How does a protein grip a surface where greasy side chains sit beside acids and amides? Covering hydrocarbon releases ordered water, but covering a polar group costs hydration that a new partner must repay. That is the problem at this site of helices and loops on an ArsR family transcriptional regulator from the Erythrobacter/Porphyrobacter group.

The target: MSLAAAAAAQLLTIQRLEVLQLLADQPSGSANDAALCEALNAMSHVVSRDRMRELLFWLQAQGALHVLDLRMSSGMIVATLTERGHDIARGRSRIAGVAAIDGREA

The starting binder, a nanobody: QVQLVESGGGVVQPGRSLRLSCAASGSTSSIYGMGWYRQAPGKQRELVASISTRISVTNYADSVKGRFTISRDNSKNTMYLQMNSLKPEDTAVYYCYAVAVTPLPGFGIRIDKYWGQGTQVTVSS

Predicted structure:
């Protein structure tokens, strides 16, 4: 793996954690993909809407969140944390592919 | 409303260290993340380092990894940038920034960005 590829993989693990943390801060544990994308971009993570959707579906496959697909009606998808997703966001559990809290194993 | 005040800039020789501080005041409970940008003359403003306020997840520009460390004190109202092994190319105005998030209808998020006034760092040989 090249140095550039390793850096990109690490950044993706951080972006996944930040999405879980943003969701955990919402009263419902939920946010739409456009809002999540804008929030990450405000922290200087350059993330397209398509990349955000890929990230959210990946997290769903890990059991960290559920996706409600409203693309045909509202043009958005809505992510909602599961209990496992809350635990990961708070550092109570870990999964491969999501950054460790406080930079551990980063 | 969030106010950010930077301090700690100055003129130093290459290889030396500086520590920047950013004190946040006002409605700080909504702050989602903080960080440092820098802008050298004739260049675009670039991210240096960021830290999430909830769990202290950090991110660094490649050009500063291993030399700079971002941190927050336990009160969470002050953020620091420790800059070691400074190089002439680190010369820039350094800006503290903060991102605040609040819920909006439709599963939305309101995002507000706040900037400090900037502090000059000059590394001269």
């Amino acid at each position: 793996m090249s140095l550039a590829a390793a850096a990109a993989a690490q950044l993706l693990t951080i972006q996944r954690l930040e999405v879980l943390q943003l969701l955990a801060d919402q009263p419902s544990g939920s946010a739409n993909d456009a809002a999540l994308c804008e929030a990450l971009n405000a922290m200087s993570h350059v993330v397209s809407r398509d990349r955000m959707r890929e990230l959210l579906f990946w997290l769903q496959a890990q059991g960290a969140l559920h996706v409600l697909d409203l693309r045909m009606s509202s043009g958005m998808i809505v992510a909602t944390l599961t209990e496992r997703g809350h635990d990961i966001a708070r550092g109570r559990s870990r999964i491969a592919g999501v950054a460790a809290i406080d930079g551990r194993e980063a | 409303q969030v106010q950010l005040v930077e301090s700690g800039g100055g003129v130093v020789q290459p290889g030396r260290s500086l520590r920047l501080s950013c004190a946040a005041s006002g409605s700080t409970s909504s702050i989602y993340g903080m960080g440092w940008y820098r802008q050298a003359p004739g260049k675009q403003r670039e991210l240096v380092a960021s830290i999430s306020t909830r769990i202290s997840v950090t991110n660094y520009a490649d050009s500063v990894k291993g030399r700079f460390t971002i941190s927050r004190d336990n009160s969470k109202n002050t953020m620091y940038l420790q800059m070691n092994s400074l190089k002439p190319e680190d010369t820039a105005v350094y800006y503290c920034y903060a991102v605040a998030v609040t819920p909006l209808p439709g599963f939305g998020i309101r995002i507000d960005k706040y900037w400090g006034q900037g502090t000059q760092v000059t590394v001269s040989s």

Numbering runs sequentially along each chain, without an antibody scheme. Every structure and change in binding here is a computed prediction, not a measurement. Each mutant is compared with the parent, the best design so far, and all substitutions are in the binder.

## An acid in CDR2

What happens with p.Ile51Phe, p.Ser52Asp and p.Tyr97Val? The mutant ranks lower. Asp52 brings negative charge near the target's Glu18, probably a repulsion, and Val97 loses the tyrosine's packing on target Met43. Phe51, like the isoleucine, only grazes that methionine.

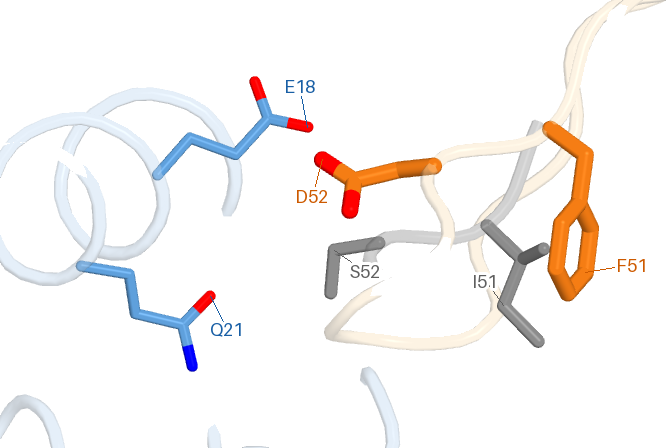
Substitutions p.Ser52Asp and p.Ile51Phe near target Glu18 and Gln21, with old side chains gray, new ones orange and target residues blue. The close-ups each come from a single predicted structure, whose polar contacts are dashed; some don't hold up in repeat predictions, and the text doesn't count them.

## An amide in CDR3

How do p.Phe107Asn and p.Lys113Leu fare? They are predicted to be strongly deleterious. Asn107 retains the contacts with target Ser30, Ala31 and Val78 and the backbone bonds to Asn32, though with less nonpolar surface. Leu113 leaves target Ala42, the binder shifts, and its framework Tyr37 and Leu47 release target Ser44.

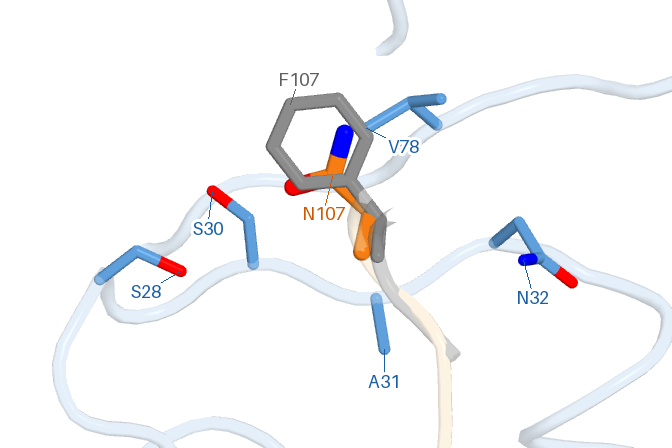
Substitution p.Phe107Asn beside target Ser30, Ala31, Asn32 and Val78.

## Polar groups in two loops

What about p.Ser52Asn, p.Pro103Arg and p.Phe107Asn? This mutant ranks far lower. No reliable binding arrangement emerges, so new contacts cannot be read. Removing both Pro103, which rests on target Pro27, and the Phe107 ring may leave CDR3 poorly anchored.

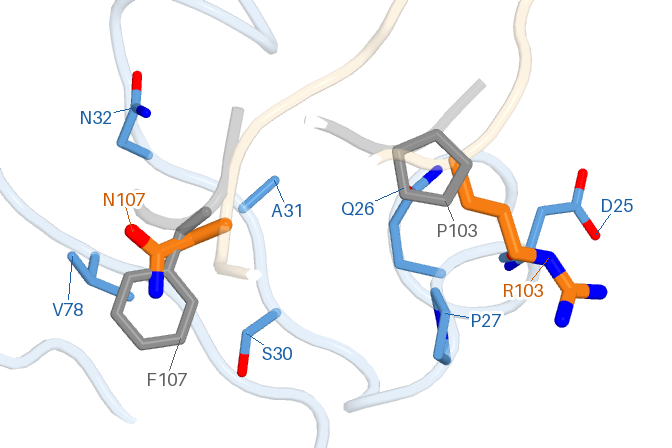
Substitutions p.Phe107Asn and p.Pro103Arg near target Pro27, Ala31, Asn32 and Val78.

## Reversing a charge

Suppose we combine p.Ser50Met, p.Arg54Asp and p.Lys113Val? Predicted binding diminishes sharply. Again the binder's placement is uncertain. The parent's Arg54 forms a salt bridge with target Asp25, so an aspartate could turn attraction into repulsion, although the other substitutions may contribute.

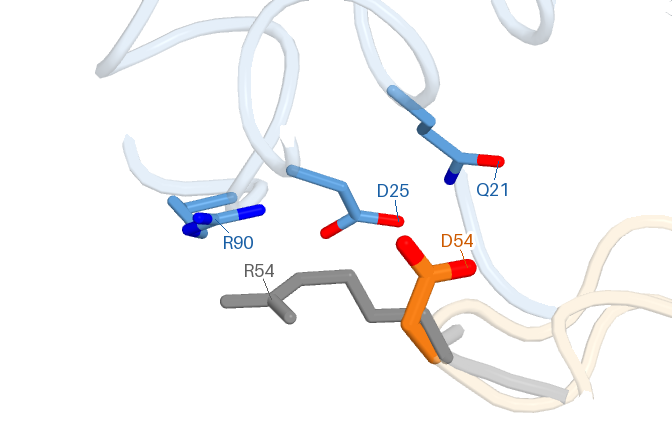
Substitution p.Arg54Asp, overlaid on the parent's pose, near target Gln21, Asp25 and Arg90.

## Lysine for a ring

Where do p.Ile55Leu and p.Phe107Lys leave us? The pair ranks much lower. Leu55 still touches target Gln21 and Ile101, while Lys107 keeps the ring's partners and adds a hydrogen bond to target Ser28. The contacts do not explain the drop; partly burying a flexible, charged chain may be costly.

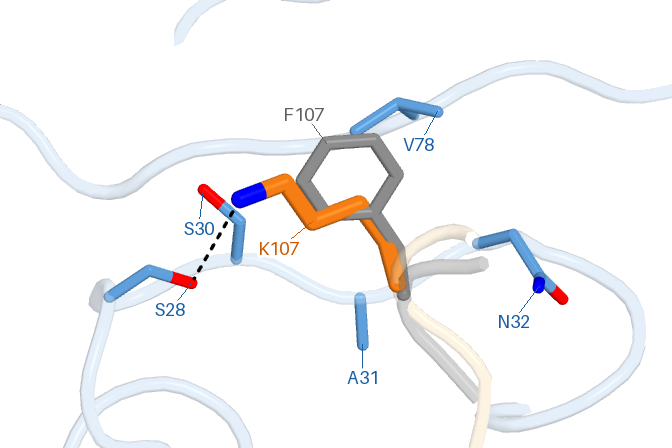
Substitution p.Phe107Lys among target Ser28, Ser30, Ala31, Asn32 and Val78.

## Moving methyl groups

What follows from p.Tyr32Asn, p.Ile55Val and p.Val57Ile? The combination is predicted to be deleterious. Asn32 only brushes target Leu22 and Met43, which the tyrosine covered, a plausible cost. The others swap partners: position 55 moves from target Gln21 and Ile101 to Leu17, and position 57 from Leu17 to Ile14 and Glu18.

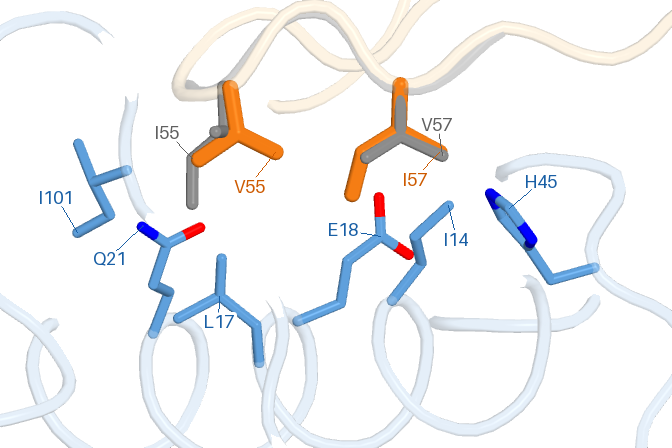
Substitutions p.Ile55Val and p.Val57Ile near target Ile14, Leu17, Glu18 and Gln21, with the parent overlaid on the new pose.

## Arginine in CDR1

And if we make p.Tyr32Arg, p.Ser52Asn and p.Pro105Glu? The mutant ranks higher and becomes the parent. Arg32 trades hydrophobic packing for a salt bridge with target Asp25. Asn52 hydrogen-bonds to target Glu18, offering a donor where Asp52 brought like charge. Position 105 has no lasting contact before or after. Satisfying the target's acids probably helps, though no substitution is tested alone.

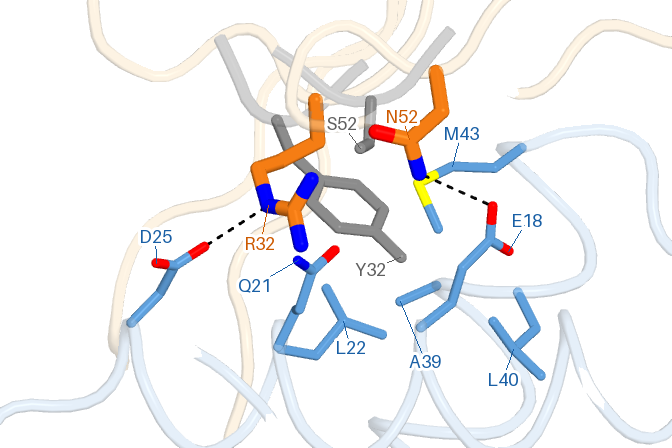
Substitutions p.Tyr32Arg and p.Ser52Asn near target Glu18, Leu22, Asp25 and Met43.

## Aromatics for arginines

What do p.Arg32Trp, p.Arg54Tyr and p.Ile111Ala do? They are predicted to diminish binding. Trp32 lies against target Glu18, Leu22 and Met43, and Tyr54 hydrogen-bonds to Asp25, but that acid loses its salt bridges. Ala111 hardly reaches target Glu38 and Ala39. The added rings apparently cannot repay these losses.

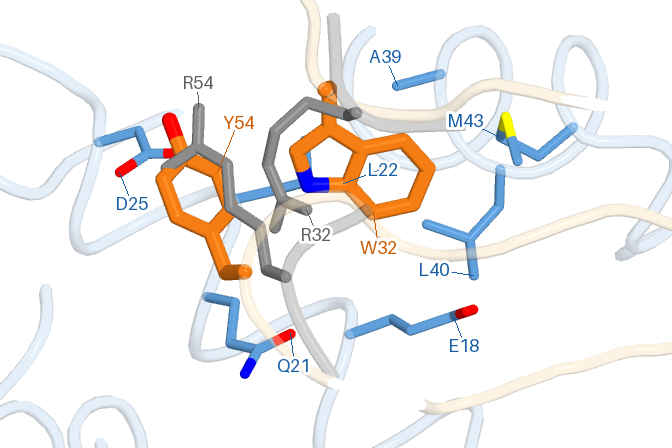
Substitutions p.Arg32Trp and p.Arg54Tyr near target Glu18, Leu22, Asp25 and Met43.

## Reworking the CDR3 tip

How does the loop take p.Pro103Ile, p.Phe107Arg and p.Gly108Leu? The predicted effect is severely deleterious. The binder shifts, and Arg107 gives up the packing on target Ser30, Ala31 and Val78 and the backbone bonds to Asn32. Ile103 finds target Gln26, Ala31 and Ala35, but Leu108 finds no stable partner. Replacing proline and glycine may also alter the loop's shape.

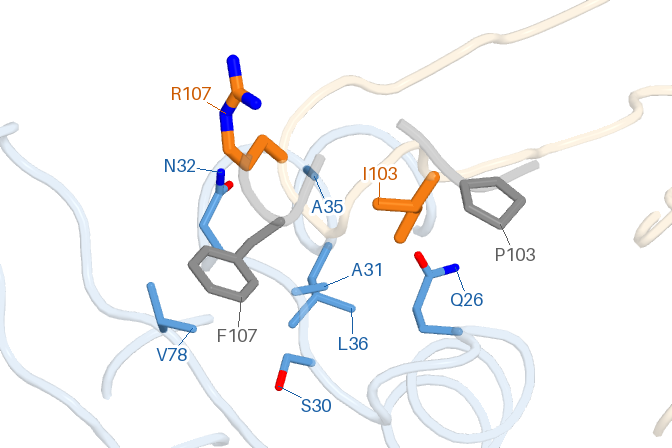
Substitutions p.Pro103Ile and p.Phe107Arg near target Gln26, Ala31, Asn32, Ala35 and Val78.

## Larger hydrophobic side chains

What comes of p.Thr53Leu and p.Val101Phe? They are predicted to be beneficial, and both carry forward. Where Val101 touched target Leu22, the phenyl ring also reaches Ala39 and Met43, spanning a nonpolar patch. Position 53 stays out of steady contact, so the ring is the likelier cause.

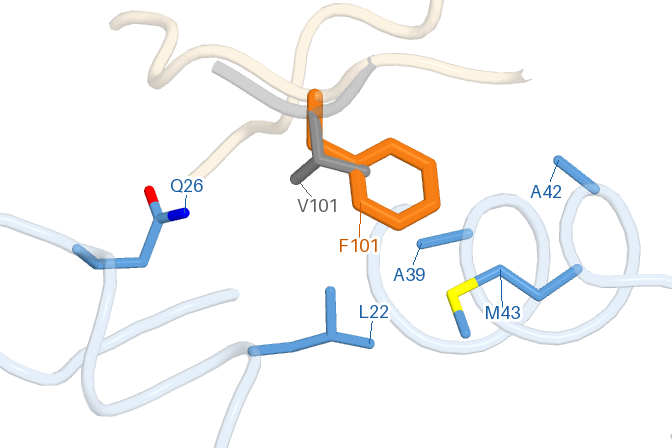
Substitution p.Val101Phe beside target Leu22, Ala39 and Met43.

## Glycine, serine and tyrosine

What should we expect from p.Arg32Gly, p.Gly106Ser and p.Ile109Tyr? This mutant ranks lower. Tyr109 extends the isoleucine's contact with target Ala35 to Leu22, Gln26 and Ala31, and hydrogen-bonds to the Leu22 backbone. However, Gly32 forfeits its salt bridge to target Asp25, and Ser106 loses the backbone bond to target Asn32, losses that seem to weigh more.

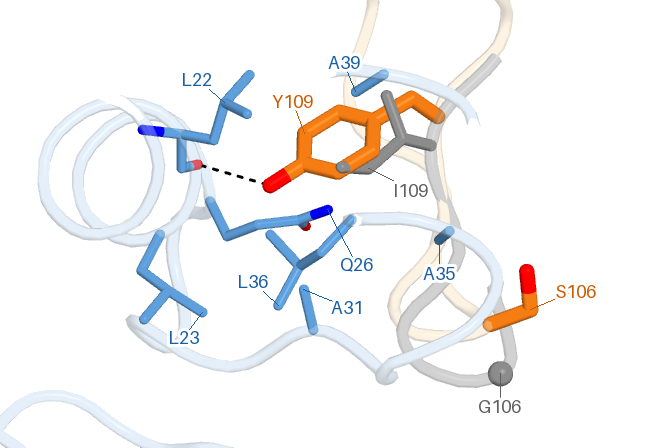
Substitutions p.Ile109Tyr and p.Gly106Ser, with target Leu22, Gln26, Ala31 and Ala35.

## Relocating an arginine

What is the effect of p.Ser50Arg, p.Arg54Thr and p.Asn59Asp? Predicted binding diminishes. Arg50 makes a salt bridge with target Glu18 and hydrogen bonds to His45 and the Met43 backbone. Meanwhile Thr54 cannot pair with target Asp25, and Asp59 drifts from Ser44 toward Leu11. Salt bridges may not be interchangeable, though the new aspartate could share the blame.

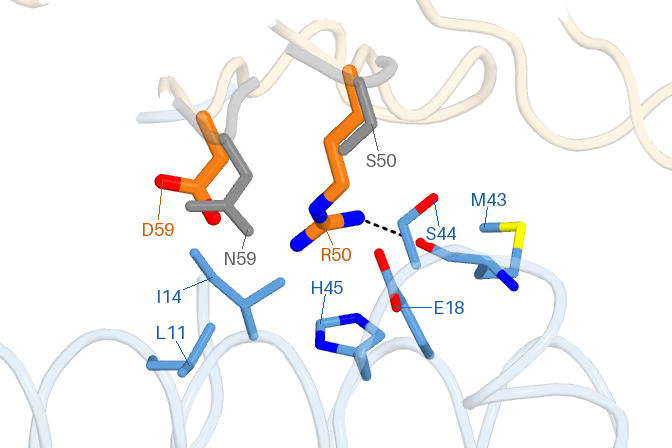
Substitutions p.Ser50Arg and p.Asn59Asp near target Glu18, Met43, Ser44 and His45.

## A substitution in each loop

How about p.Arg32Lys, p.Asn59Ile and p.Phe107Tyr? Together they are predicted to boost binding, giving a new parent. Lys32 preserves the bridge to target Asp25 and also lies against Met43. Ile59 packs against target Ser44 and His45, where asparagine only skimmed Ser44. Tyr107 keeps the ring's contacts and adds packing on target Asn32. Any of these could contribute.

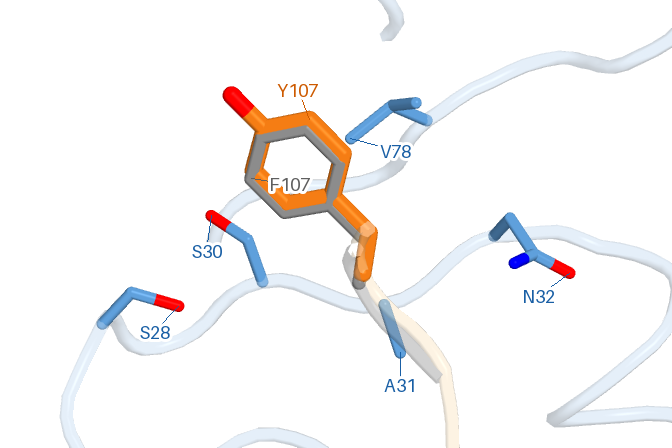
Substitution p.Phe107Tyr beside target Ser30, Ala31, Asn32 and Val78.

## Removing positive charge

What happens under p.Lys32Phe, p.Arg54Gly and p.Val99Leu? The mutant falls far below the parent in rank. Phe32 covers target Leu22, Ala39 and Met43, and Leu99 adds Met43 to its contact with Ala42. Yet target Asp25 loses its cationic partners, and the binder's hydrogen bonds from Tyr37 to Ser44 and Tyr97 to Ala42 disappear. Extra grease again seems a poor replacement for charge pairing.

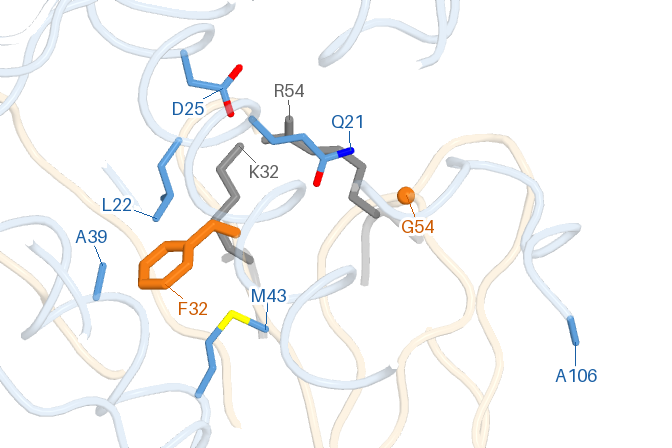
Substitutions p.Lys32Phe and p.Arg54Gly near target Gln21, Leu22, Asp25 and Met43.

## Tyrosine for proline

Where do p.Ser50Asn, p.Ser56Val and p.Pro103Tyr land? They rank lower. Asn50 maintains the serine's hydrogen bond to target Ser44, and position 56 remains without a steady partner. Tyr103 keeps target Pro27 but loses Gln26. That lost contact, or proline's rigidity, may account for the result.

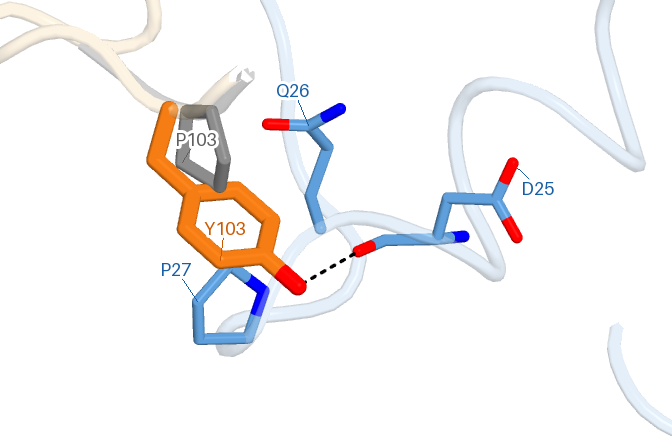
Substitution p.Pro103Tyr beside target Asp25, Gln26 and Pro27.

## Small polar side chains

What if we try p.Gly33Thr, p.Asn52Ser and p.Ile59Asn? A large loss of binding is predicted. Ser52 still hydrogen-bonds to target Glu18 but leaves Met43, and Asn59 surrenders the packing on target Ser44 and His45. Thr33, like glycine, scarcely meets Met43. The binder's Tyr37, Leu47 and Tyr97 also lose contacts, suggesting that this whole edge loosens.

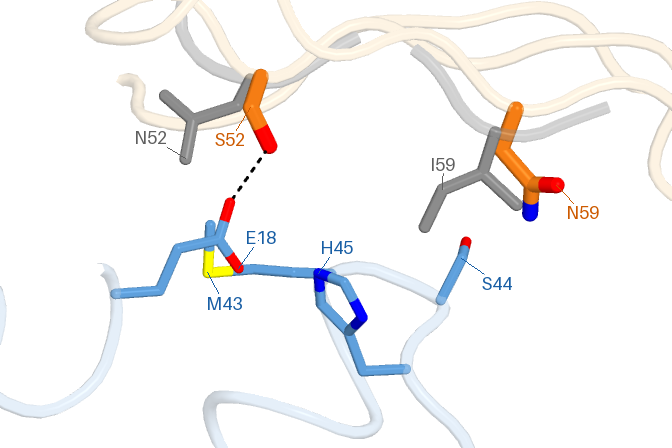
Substitutions p.Asn52Ser and p.Ile59Asn near target Glu18, Met43, Ser44 and His45.

## Asparagine and tryptophan

How do p.Ile59Asn and p.Val99Trp compare with the parent? They are predicted to be strongly deleterious. Asn59 exchanges packing for a hydrogen bond to the target's Ser44 backbone. Trp99 moves from target Ala42 to Met43, which the binder's Asn52 no longer packs against. Both mutants restoring Asn59 rank much lower, which points toward isoleucine, although tryptophan may also crowd the interface.

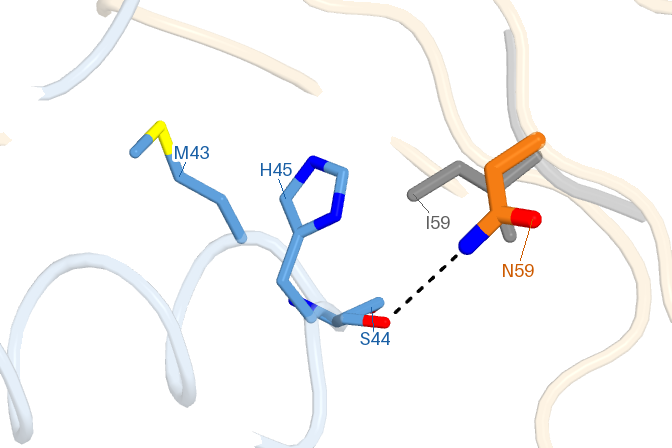
Substitution p.Ile59Asn beside target Met43, Ser44 and His45.

## What this target wants

The best design carries p.Tyr32Lys, p.Ser52Asn, p.Thr53Leu, p.Asn59Ile, p.Val101Phe, p.Pro105Glu and p.Phe107Tyr. It ranks far higher than the start, with a confidently modelled interface.

Its sequence: QVQLVESGGGVVQPGRSLRLSCAASGSTSSIKGMGWYRQAPGKQRELVASINLRISVTIYADSVKGRFTISRDNSKNTMYLQMNSLKPEDTAVYYCYAVAFTPLEGYGIRIDKYWGQGTQVTVSS

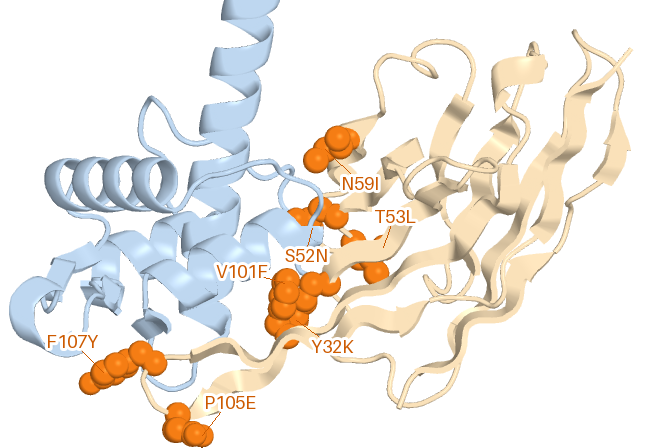
The final complex, with the target pale blue, the binder pale orange and side chains that differ from the start as orange spheres.

So what do the predictions favor? They favor cations at binder positions 32 and 54 facing target Asp25, and a neutral hydrogen-bond donor at 52 facing Glu18. They favor phenylalanine at 101 over the target's Leu22, Ala39 and Met43, and isoleucine at 59 against Ser44 and His45, near the framework contacts of binder Tyr37 and Leu47. At 107 they favor an aromatic ring against target Ser30, Ala31 and Val78, with the backbone bonded to Asn32, supported by the binder's Pro103, Gly106 and Gly108.

Because substitutions come in groups, these preferences remain inferences. The predictions argue against acids facing the target's acids, against asparagine, lysine or arginine at 107, and against buying extra contacts at the price of the salt bridges to Asp25.